# Side-chain changes in a nanobody designed against a Staphylococcus aureus DUF3895 protein

The starting design was a 112-residue nanobody (VHH), modelled against a largely helical site on a DUF3895 domain-containing protein from Staphylococcus aureus.

Target sequence (possibly a single domain of the protein): KPVSIEKNISYQFLSFVEQEFIFQFIQNVNSVSVRQLCEFMIKEVGSLDKRYLTGKPHIYVHVCSYLDFLVTQGKLSYIENLDYIDRIYYIESDIS

Starting nanobody: EVQLVESGGGLVQAGGSLRLSCVASGISLSNKILAWYRQPPGNERDWVATIVGGATKYADSVKGRFTVSRDNAKNTLYLQMNSLEPEDTATYYCWDVINKIWGQGTLVTVSS

The predicted pose of the binder on its target:
């Protein structure tokens, strides 16, 4: 079920390598946790490992921004999670 | 059977150079997200570099000294290591990030 999407362009702070990593990663899963994806990026792509006191990575908002962009392109959808700790995006079958 | 096989490791003096190869069989390396990791003796594996598409990113400790490249015709990922330091001593692994496939590793020893 599509949801209303707030446009956020902060993904522009992600490098090309980081954006490409996200795009290719989501082609290999059915859903993605943003916190887990951030951990993969920090560990596997050398993304900035700076965190809030809660442990949430600073890149979290930028990753959400990029995934939201992909939602506007019809590539992803998500059901808004009332839990403020993490977002889960669901991959549409035609992303490739 | 998908396999990644590293080679090119050995003993080299500080300041020297080595080129590591990672040859894939059973899978094409073209367009894959691939990484090099290293495991110093008695330590955990550390990220070295990642190649995504035509772009690369490097750990700060190796930036400017190491270069990753990919030869799709040979289905091979390379790590060119220059200006080697004793701290670079480790077993080096190639890694298919998405498919979670490790190679067997190749030992690099840098003597002072």
């Amino acid at each position: 079920k599509p949801v209303s999407i707030e446009k956020n362009i902060s993904y522009q702070f992600l490098s090309f390598v980081e954006q490409e990593f996200i795009f290719q990663f989501i082609q290999n899963v059915n859903s993605v946790s943003v916190r887990q994806l951030c951990e993969f990026m920090i560990k596997e792509v050398g993304s900035l490992d700076k965190r809030y006191l809660t442990g949430k990575p600073h890149i979290y908002v930028h990753v959400c921004s990029y995934l939201d962009f992909l939602v506007t392109q019809g590539k992803l959808s998500y059901i808004e999670n009332l839990d403020y700790i993490d977002r889960i995006y669901y991959i549409e079958s035609d992303i490739s | 059977e998908v396999q990644l096989v590293e080679s090119g490791g050995g003993l080299v003096q500080a300041g020297g150079s080595l080129r590591l190869s990672c040859v894939a069989s059973g899978i094409s390396l073209s367009n894959k997200i691939l990484a090099w990791y290293r495991q110093p003796p008695g330590n955990e594996r550390d990220w070295v570099a990642t190649i995504v598409g035509g772009a690369t990113k490097y750990a700060d400790s190796v930036k400017g000294r190491f270069t990753v490249s990919r030869d799709n015709a040979k289905n091979t990922l390379y790590l060119q290591m220059n200006s080697l330091e004793p701290e670079d001593t480790a077993t080096y692994y190639c890694w298919d990030v998405i498919n979670k496939i490790w190679g067997q590793g190749t030992l690099v020893t840098v003597s002072s």

Numbering runs sequentially along each chain, without an antibody scheme. In CDR1, Ile33 lay against target Phe21 and Gln24. In CDR2, Val52 and Ala55 covered target Phe16, Val17 and Glu20, while in CDR3, Val97 and Ile98 met target Phe21, Phe25, Asn28 and Glu44. Framework residues Tyr37 and Trp47, together with Thr50, Lys57 and Trp95, formed hydrogen bonds along the target's Lys43 to Gly46 segment.

All structures and effects described here came from computation, and none was measured experimentally. Each round changed the nanobody and compared the result with the parent sequence, meaning the best design up to that point.

## Round 1: Ile98Met

Ile98Met, in CDR3, was predicted to be harmless but brought no advantage. Methionine rested on target Phe25 and Asn28 as isoleucine had, suggesting that either nonpolar chain could serve. The parent sequence was retained.

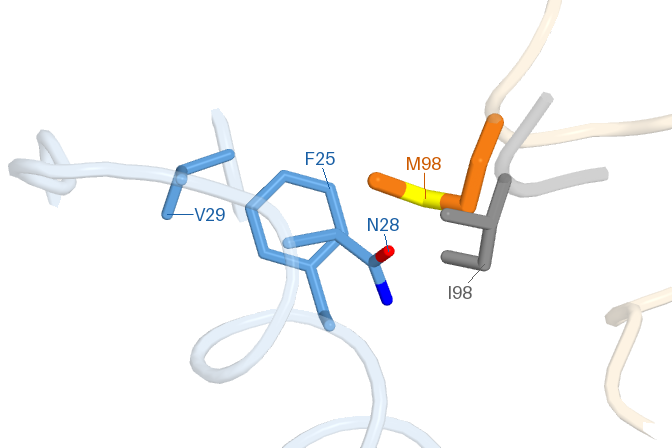
Ile98Met near target Phe25, Asn28 and Val29, with the old side chain in gray, the new one in orange and target residues in blue. Each close-up shows one of several predicted models, with close polar atoms joined by dashes; the text goes by what most predictions agree on, which may be fewer bonds.

## Round 2: Val52Ala and Lys57Asn

This CDR2 pair was predicted to boost binding and became the parent sequence. Ala52 kept valine's contacts with target Val17 and Glu20. Asn57 preserved lysine's hydrogen bond to the target Val45 backbone, but neither its bond to Gly46 nor its packing on Val45. Elsewhere, Ile98 reached target Phe21, and Tyr37 lost its bond to target Glu44. These contacts did not readily explain the gain.

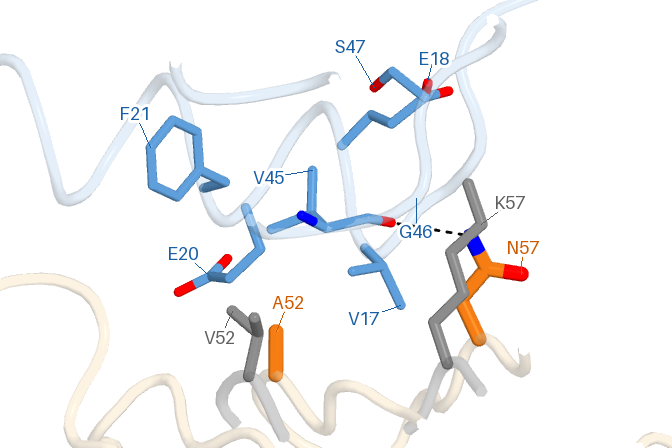
Val52Ala and Lys57Asn with target Val17, Glu20, Phe21, Val45 and Gly46.

## Round 3: Ile33Ser and Val97Phe

Together, Ile33Ser in CDR1 and Val97Phe in CDR3 were expected to hurt severely, and both were discarded. In the parent sequence, Ile33 had covered target Glu20, Phe21 and Gln24, and Val97 had met target Phe21 and Glu44. The variant could not be placed reliably. Serine may have removed needed nonpolar surface, but this round could not separate the changes.

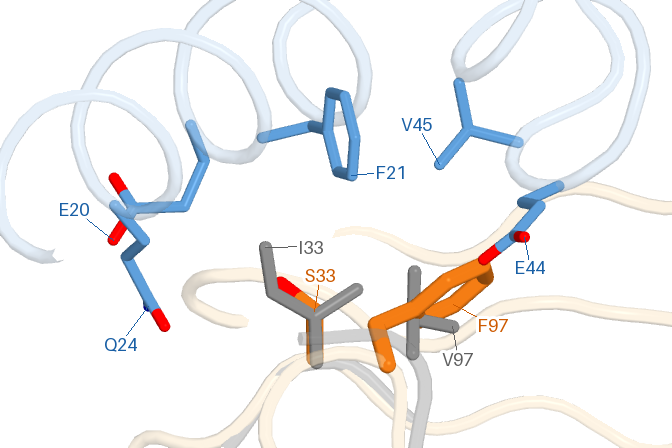
Ile33Ser and Val97Phe laid onto the parent pose, beside target Phe21, Gln24 and Glu44.

## Round 4: Ala52Val and Val97Phe

Restoring valine at position 52 while introducing Val97Phe was predicted to be helpful, and both were carried forward. Val52 contacted target Glu20, Phe21 and Gln24, whereas alanine had met Val17 and Glu20. Phe97 kept valine's partners and added target Phe25 and Phe40, plausibly fitting its ring into an aromatic cluster. Tyr37 regained its bond to target Glu44, although Ile98 left target Phe21 and Phe25, and the Asn31 backbone lost a bond to target Gln24. Neither change could be credited alone, but the result cast suspicion on Ser33 in round 3.

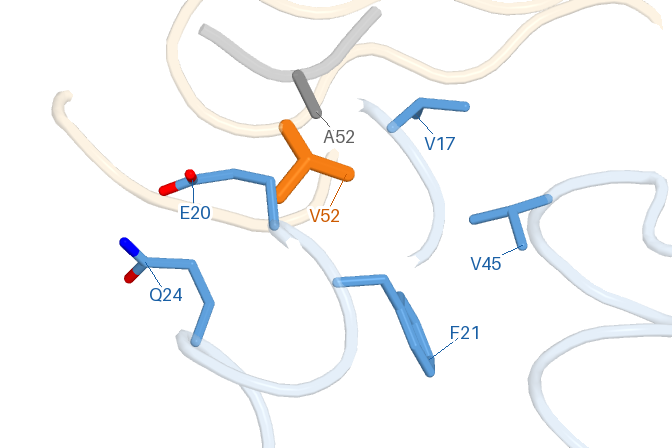
Ala52Val among target Val17, Glu20, Phe21 and Gln24.

## Round 5: Trp95Leu and Ile98Asn

These CDR3 changes were predicted to diminish binding sharply and were rejected. Trp95 had hydrogen-bonded to target Glu44, and Ile98 had rested on target Asn28. No dependable pose emerged for the variant. Leucine lacks tryptophan's ring NH donor and asparagine is much more polar than isoleucine, so either could have been responsible.

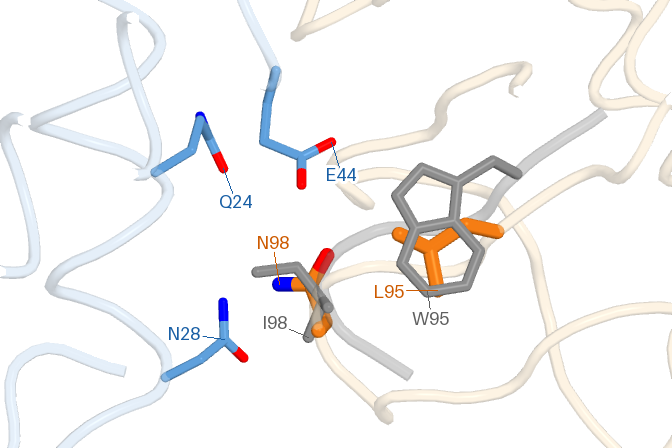
Trp95Leu and Ile98Asn with target Gln24, Asn28 and Glu44.

## Round 6: Asn31Ser and Ile98Tyr

Asn31Ser in CDR1, combined with Ile98Tyr, was predicted to be very harmful, leaving the parent sequence in place. Ser31, like asparagine, only grazed target Gln24. Tyr98 kept the contact with target Asn28 and added hydrogen bonds to the backbone of target Gln24 and Phe25. The contacts did not account for the decline.

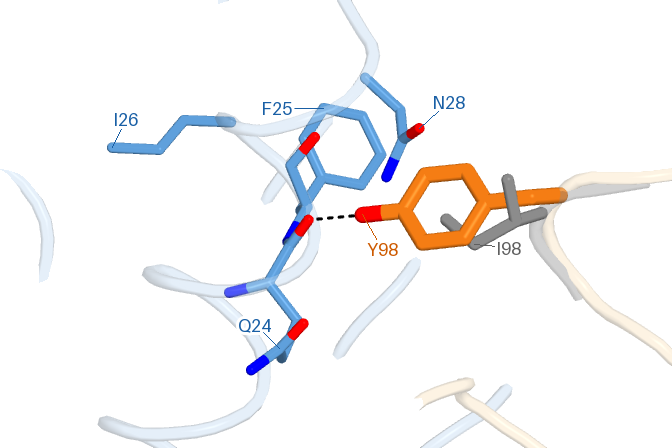
Ile98Tyr beside target Gln24, Phe25 and Asn28.

## Round 7: Asn57Ala

On its own, Asn57Ala in CDR2 was expected to help, and it entered the parent sequence. Asparagine had touched target Val17 and hydrogen-bonded to the target Val45 backbone. Alanine gave up that bond and packed against both valines, while Ile33 gained contact with target Phe25. A methyl group probably suited this nonpolar spot better than an amide, which is costly to strip of water.

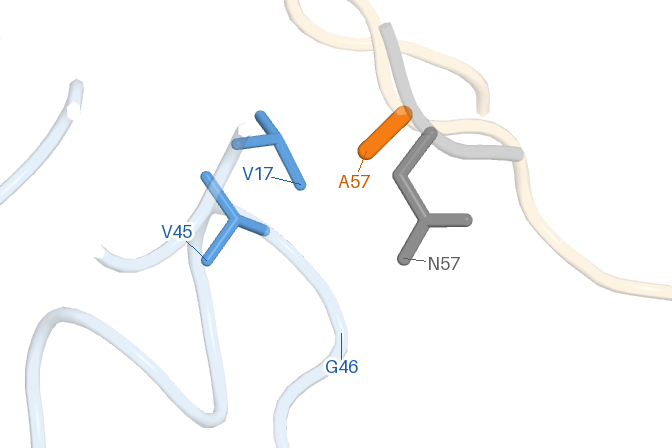
Asn57Ala near target Val17, Val45 and Gly46.

## Round 8: Gly53Asp and Phe97Gly

Gly53Asp in CDR2 and Phe97Gly were jointly expected to hurt badly and were dropped. Gly53 had skimmed target Glu20, while Phe97 had engaged target Phe21, Phe25, Phe40 and Glu44. The modelling found no convincing arrangement for the variant. Removing the ring could have emptied the aromatic site, and aspartate could have been repelled by target Glu20.

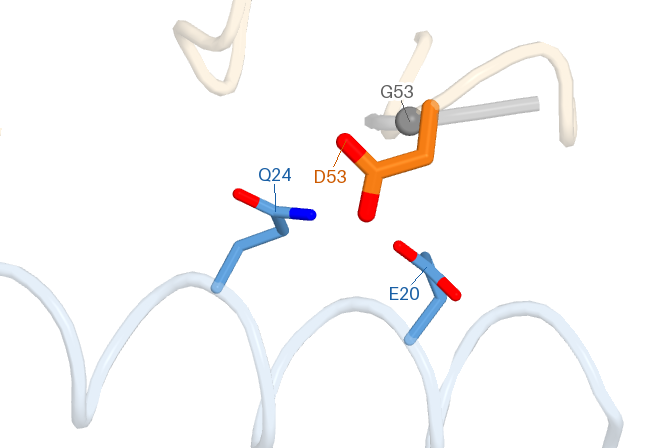
Gly53Asp laid onto the parent pose, near target Glu20 and Gln24.

## Round 9: Gly53Asn

Gly53Asn was predicted to be neutral and was not adopted. Asparagine brushed target Gln24 as well as Glu20, which glycine had already skimmed, consistent with a position at the rim of the interface. Ile33 lost its contact with target Phe25 at no evident cost.

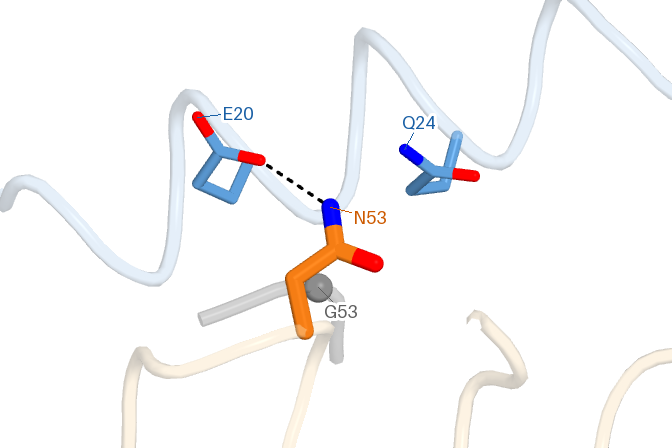
Gly53Asn beside target Glu20 and Gln24.

## Round 10: Gly54Leu

Little effect on binding was predicted for Gly54Leu in CDR2, so the parent sequence stood. Glycine had marginally touched target Phe16, whereas leucine found no consistent partner, and Ile33 again left target Phe25. The added nonpolar surface apparently went unused.

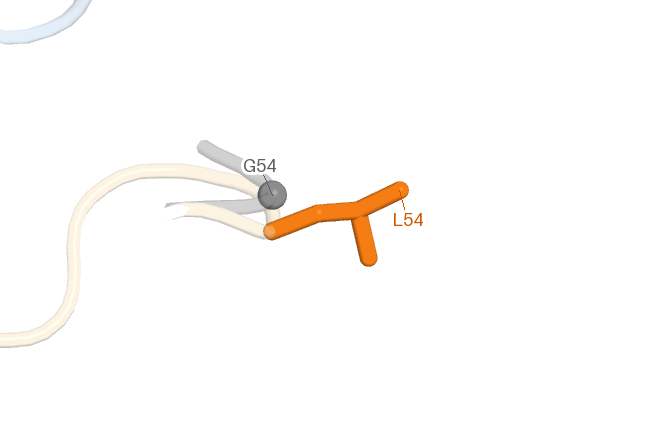
Gly54Leu, with no target residue close enough to be drawn.

## Round 11: Phe97Arg and Ile98Val

The CDR3 pair Phe97Arg and Ile98Val was predicted to diminish binding greatly and was set aside. Arg97 formed a salt bridge with target Glu44 and still met Phe25 and Phe40, but lost phenylalanine's contact with Phe21. Val98 stayed on target Asn28, and Tyr37 lost its bond to target Glu44. The salt bridge may not have repaid the cost of placing a charge among aromatic rings, although valine could also have contributed.

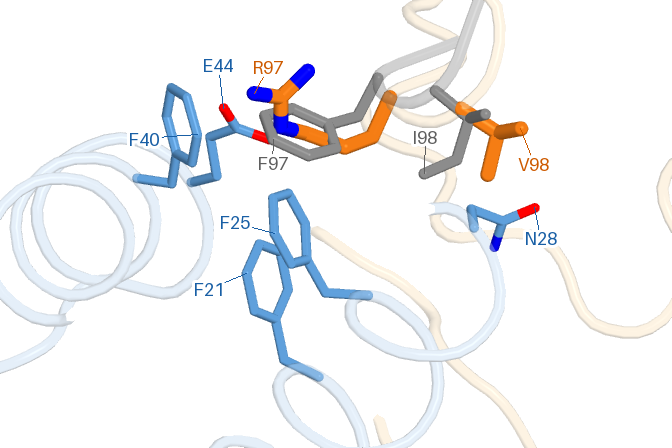
Phe97Arg and Ile98Val with target Phe21, Phe25, Asn28, Phe40 and Glu44.

## Round 12: Gly53Ala

Gly53Ala was expected neither to help nor to hurt, and glycine was kept. The methyl group turned a glancing contact with target Glu20 into packing, while Ile33 lost target Phe25. As with asparagine, an uncharged side chain seemed to be tolerated here without adding much.

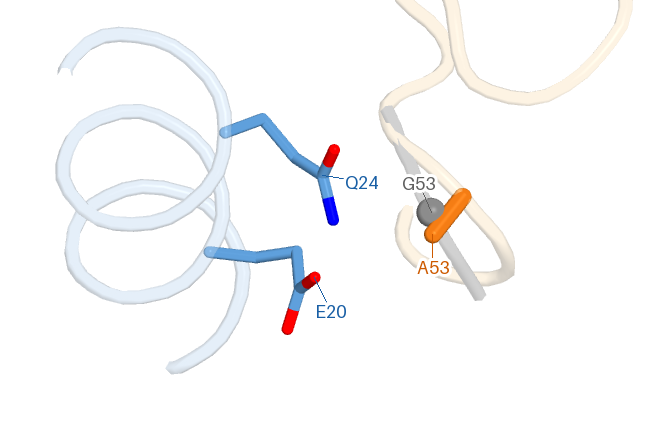
Gly53Ala next to target Glu20 and Gln24.

## Round 13: Ile33Thr and Thr56Met

Ile33Thr in CDR1 with Thr56Met in CDR2 was predicted to be highly harmful, and neither was retained. Ile33 had packed against target Phe21, Gln24 and Phe25, whereas Thr56 had scarcely reached target Val17. The variant's position on the target was uncertain. A smaller, polar residue at position 33 was the likelier cause, echoing round 3, but it was not tested alone.

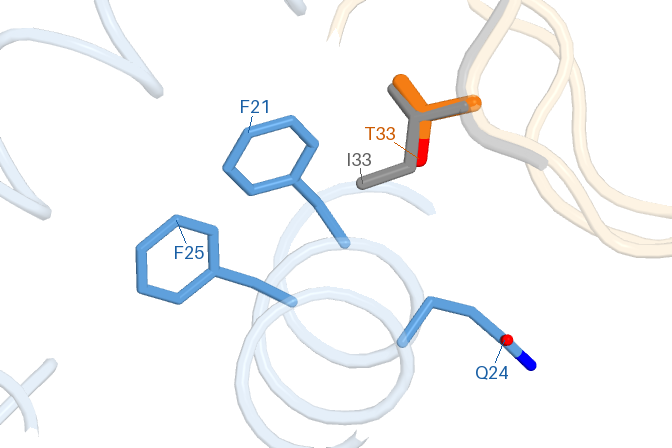
Ile33Thr laid onto the parent pose, facing target Phe21, Gln24 and Phe25.

## Round 14: Ile33Met and Phe97Trp

A large drop in binding was predicted for Ile33Met with Phe97Trp, and the parent sequence remained. Met33 kept target Phe21, Gln24 and Phe25, and Trp97 kept target Phe21, Phe25, Phe40 and Glu44. The unchanged partners offered no explanation, though methionine's flexibility or tryptophan's bulk may have spoiled the fit.

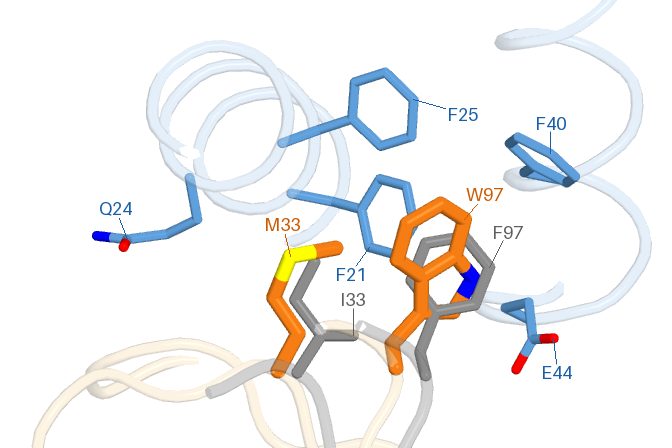
Ile33Met and Phe97Trp against target Phe21, Gln24, Phe25, Phe40 and Glu44.

## Round 15: Ala57Asn and Phe97Leu

Ala57Asn combined with Phe97Leu was expected to hurt considerably and was rejected. Asn57 traded packing on target Val45 for a bond to its backbone, reversing round 7, and Thr50 also stopped packing there. Leu97 kept target Phe21, Phe25 and Glu44 but fell short of Phe40, while Ile98 regained target Phe25. Asparagine was already disfavored relative to alanine, and leucine's shorter reach may have compounded the loss.

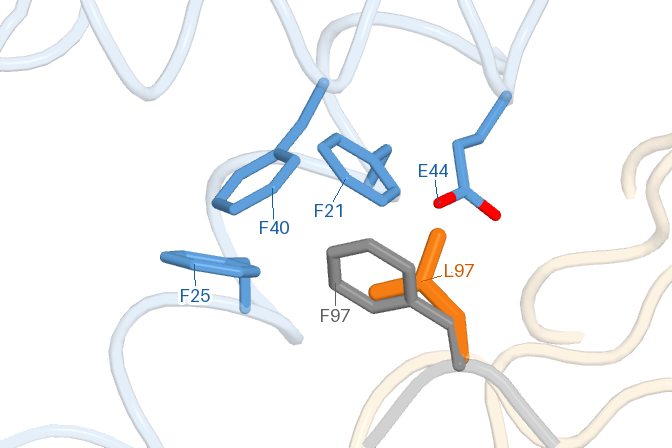
Phe97Leu among target Phe21, Phe25, Phe40 and Glu44.

## Round 16: Thr50Arg

Thr50Arg, a single change in CDR2, was predicted to be severely harmful and was discarded. Threonine had hydrogen-bonded to the target Glu44 backbone and packed against target Val45. With arginine, no trustworthy pose was obtained. The long, charged side chain probably could not fit this close-packed position, despite the nearby glutamate.

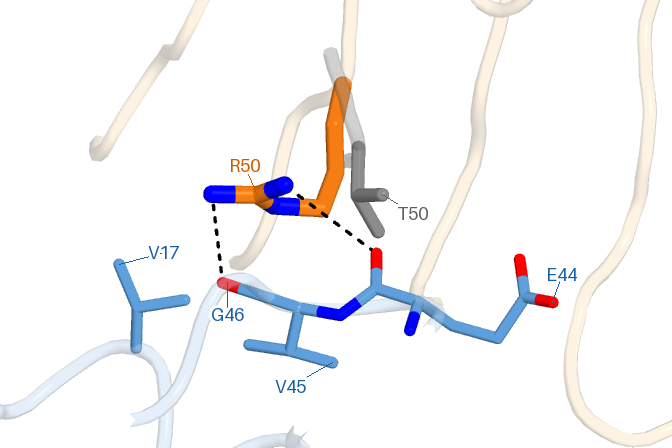
Thr50Arg near target Val17, Glu44, Val45 and Gly46.

## Round 17: Ile33Thr and Phe97Ile

Ile33Thr and Phe97Ile together were predicted to diminish binding steeply and were not kept. The original residues had shared target Phe21 and Phe25, with Phe97 also reaching Phe40. The variant had no well-defined placement, possibly because both changes reduced the nonpolar cover over these rings.

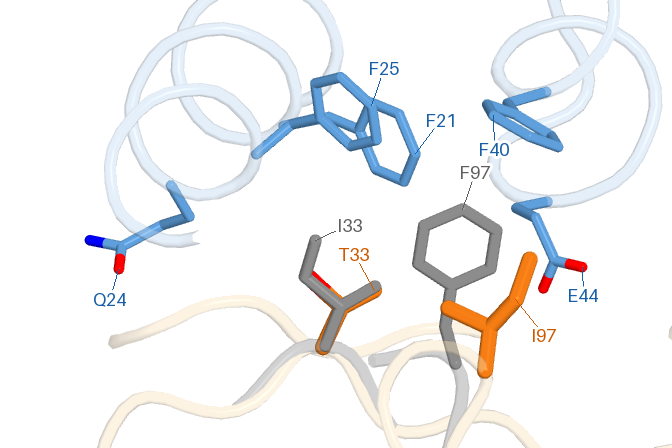
Ile33Thr and Phe97Ile laid onto the parent pose, with target Phe21, Gln24, Phe25 and Phe40.

## The final design and what the target favored

The best design overall came from round 7 and differed from the start only by Lys57Ala and Val97Phe. It was predicted to bind far better than the starting design, with moderate confidence in the modelled interface.

Final nanobody: EVQLVESGGGLVQAGGSLRLSCVASGISLSNKILAWYRQPPGNERDWVATIVGGATAYADSVKGRFTVSRDNAKNTLYLQMNSLEPEDTATYYCWDFINKIWGQGTLVTVSS

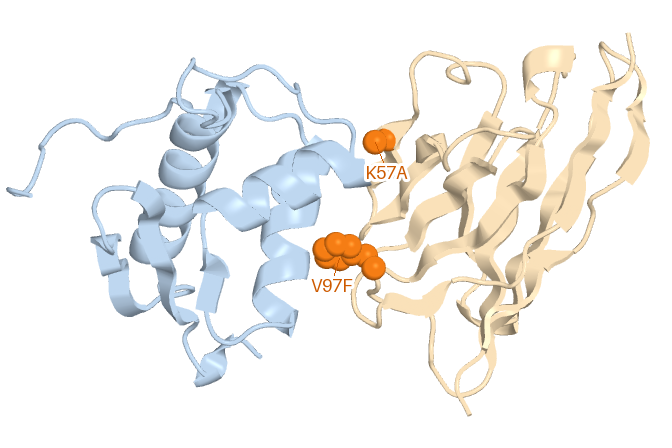
The final complex, with the target in pale blue, the nanobody in pale orange and side chains that differ from the start as orange spheres.

The predictions favored nonpolar cover over target Phe21, Phe25 and Phe40, supplied by nanobody Phe97 and Ile33, with Val52 alongside. Every variant that replaced Phe97 or Ile33 fared much worse, although each carried a second change. At position 57, small, nonpolar alanine was preferred to asparagine against target Val17 and Val45.

Around target Glu44, the favored arrangement kept hydrogen bonds from nanobody Tyr37, Trp47, Thr50 and Trp95, though only Thr50 was changed in isolation. Position 98 accepted isoleucine or, in the starting design, methionine. Positions 53 and 54 tolerated the uncharged single changes tried, without benefit.

The predictions argued against arginine at position 50 and, less directly, against polar residues at 33 and smaller, bulkier or charged replacements for Phe97. Overall, they favored well-fitted nonpolar side chains over additional hydrogen bonds or salt bridges.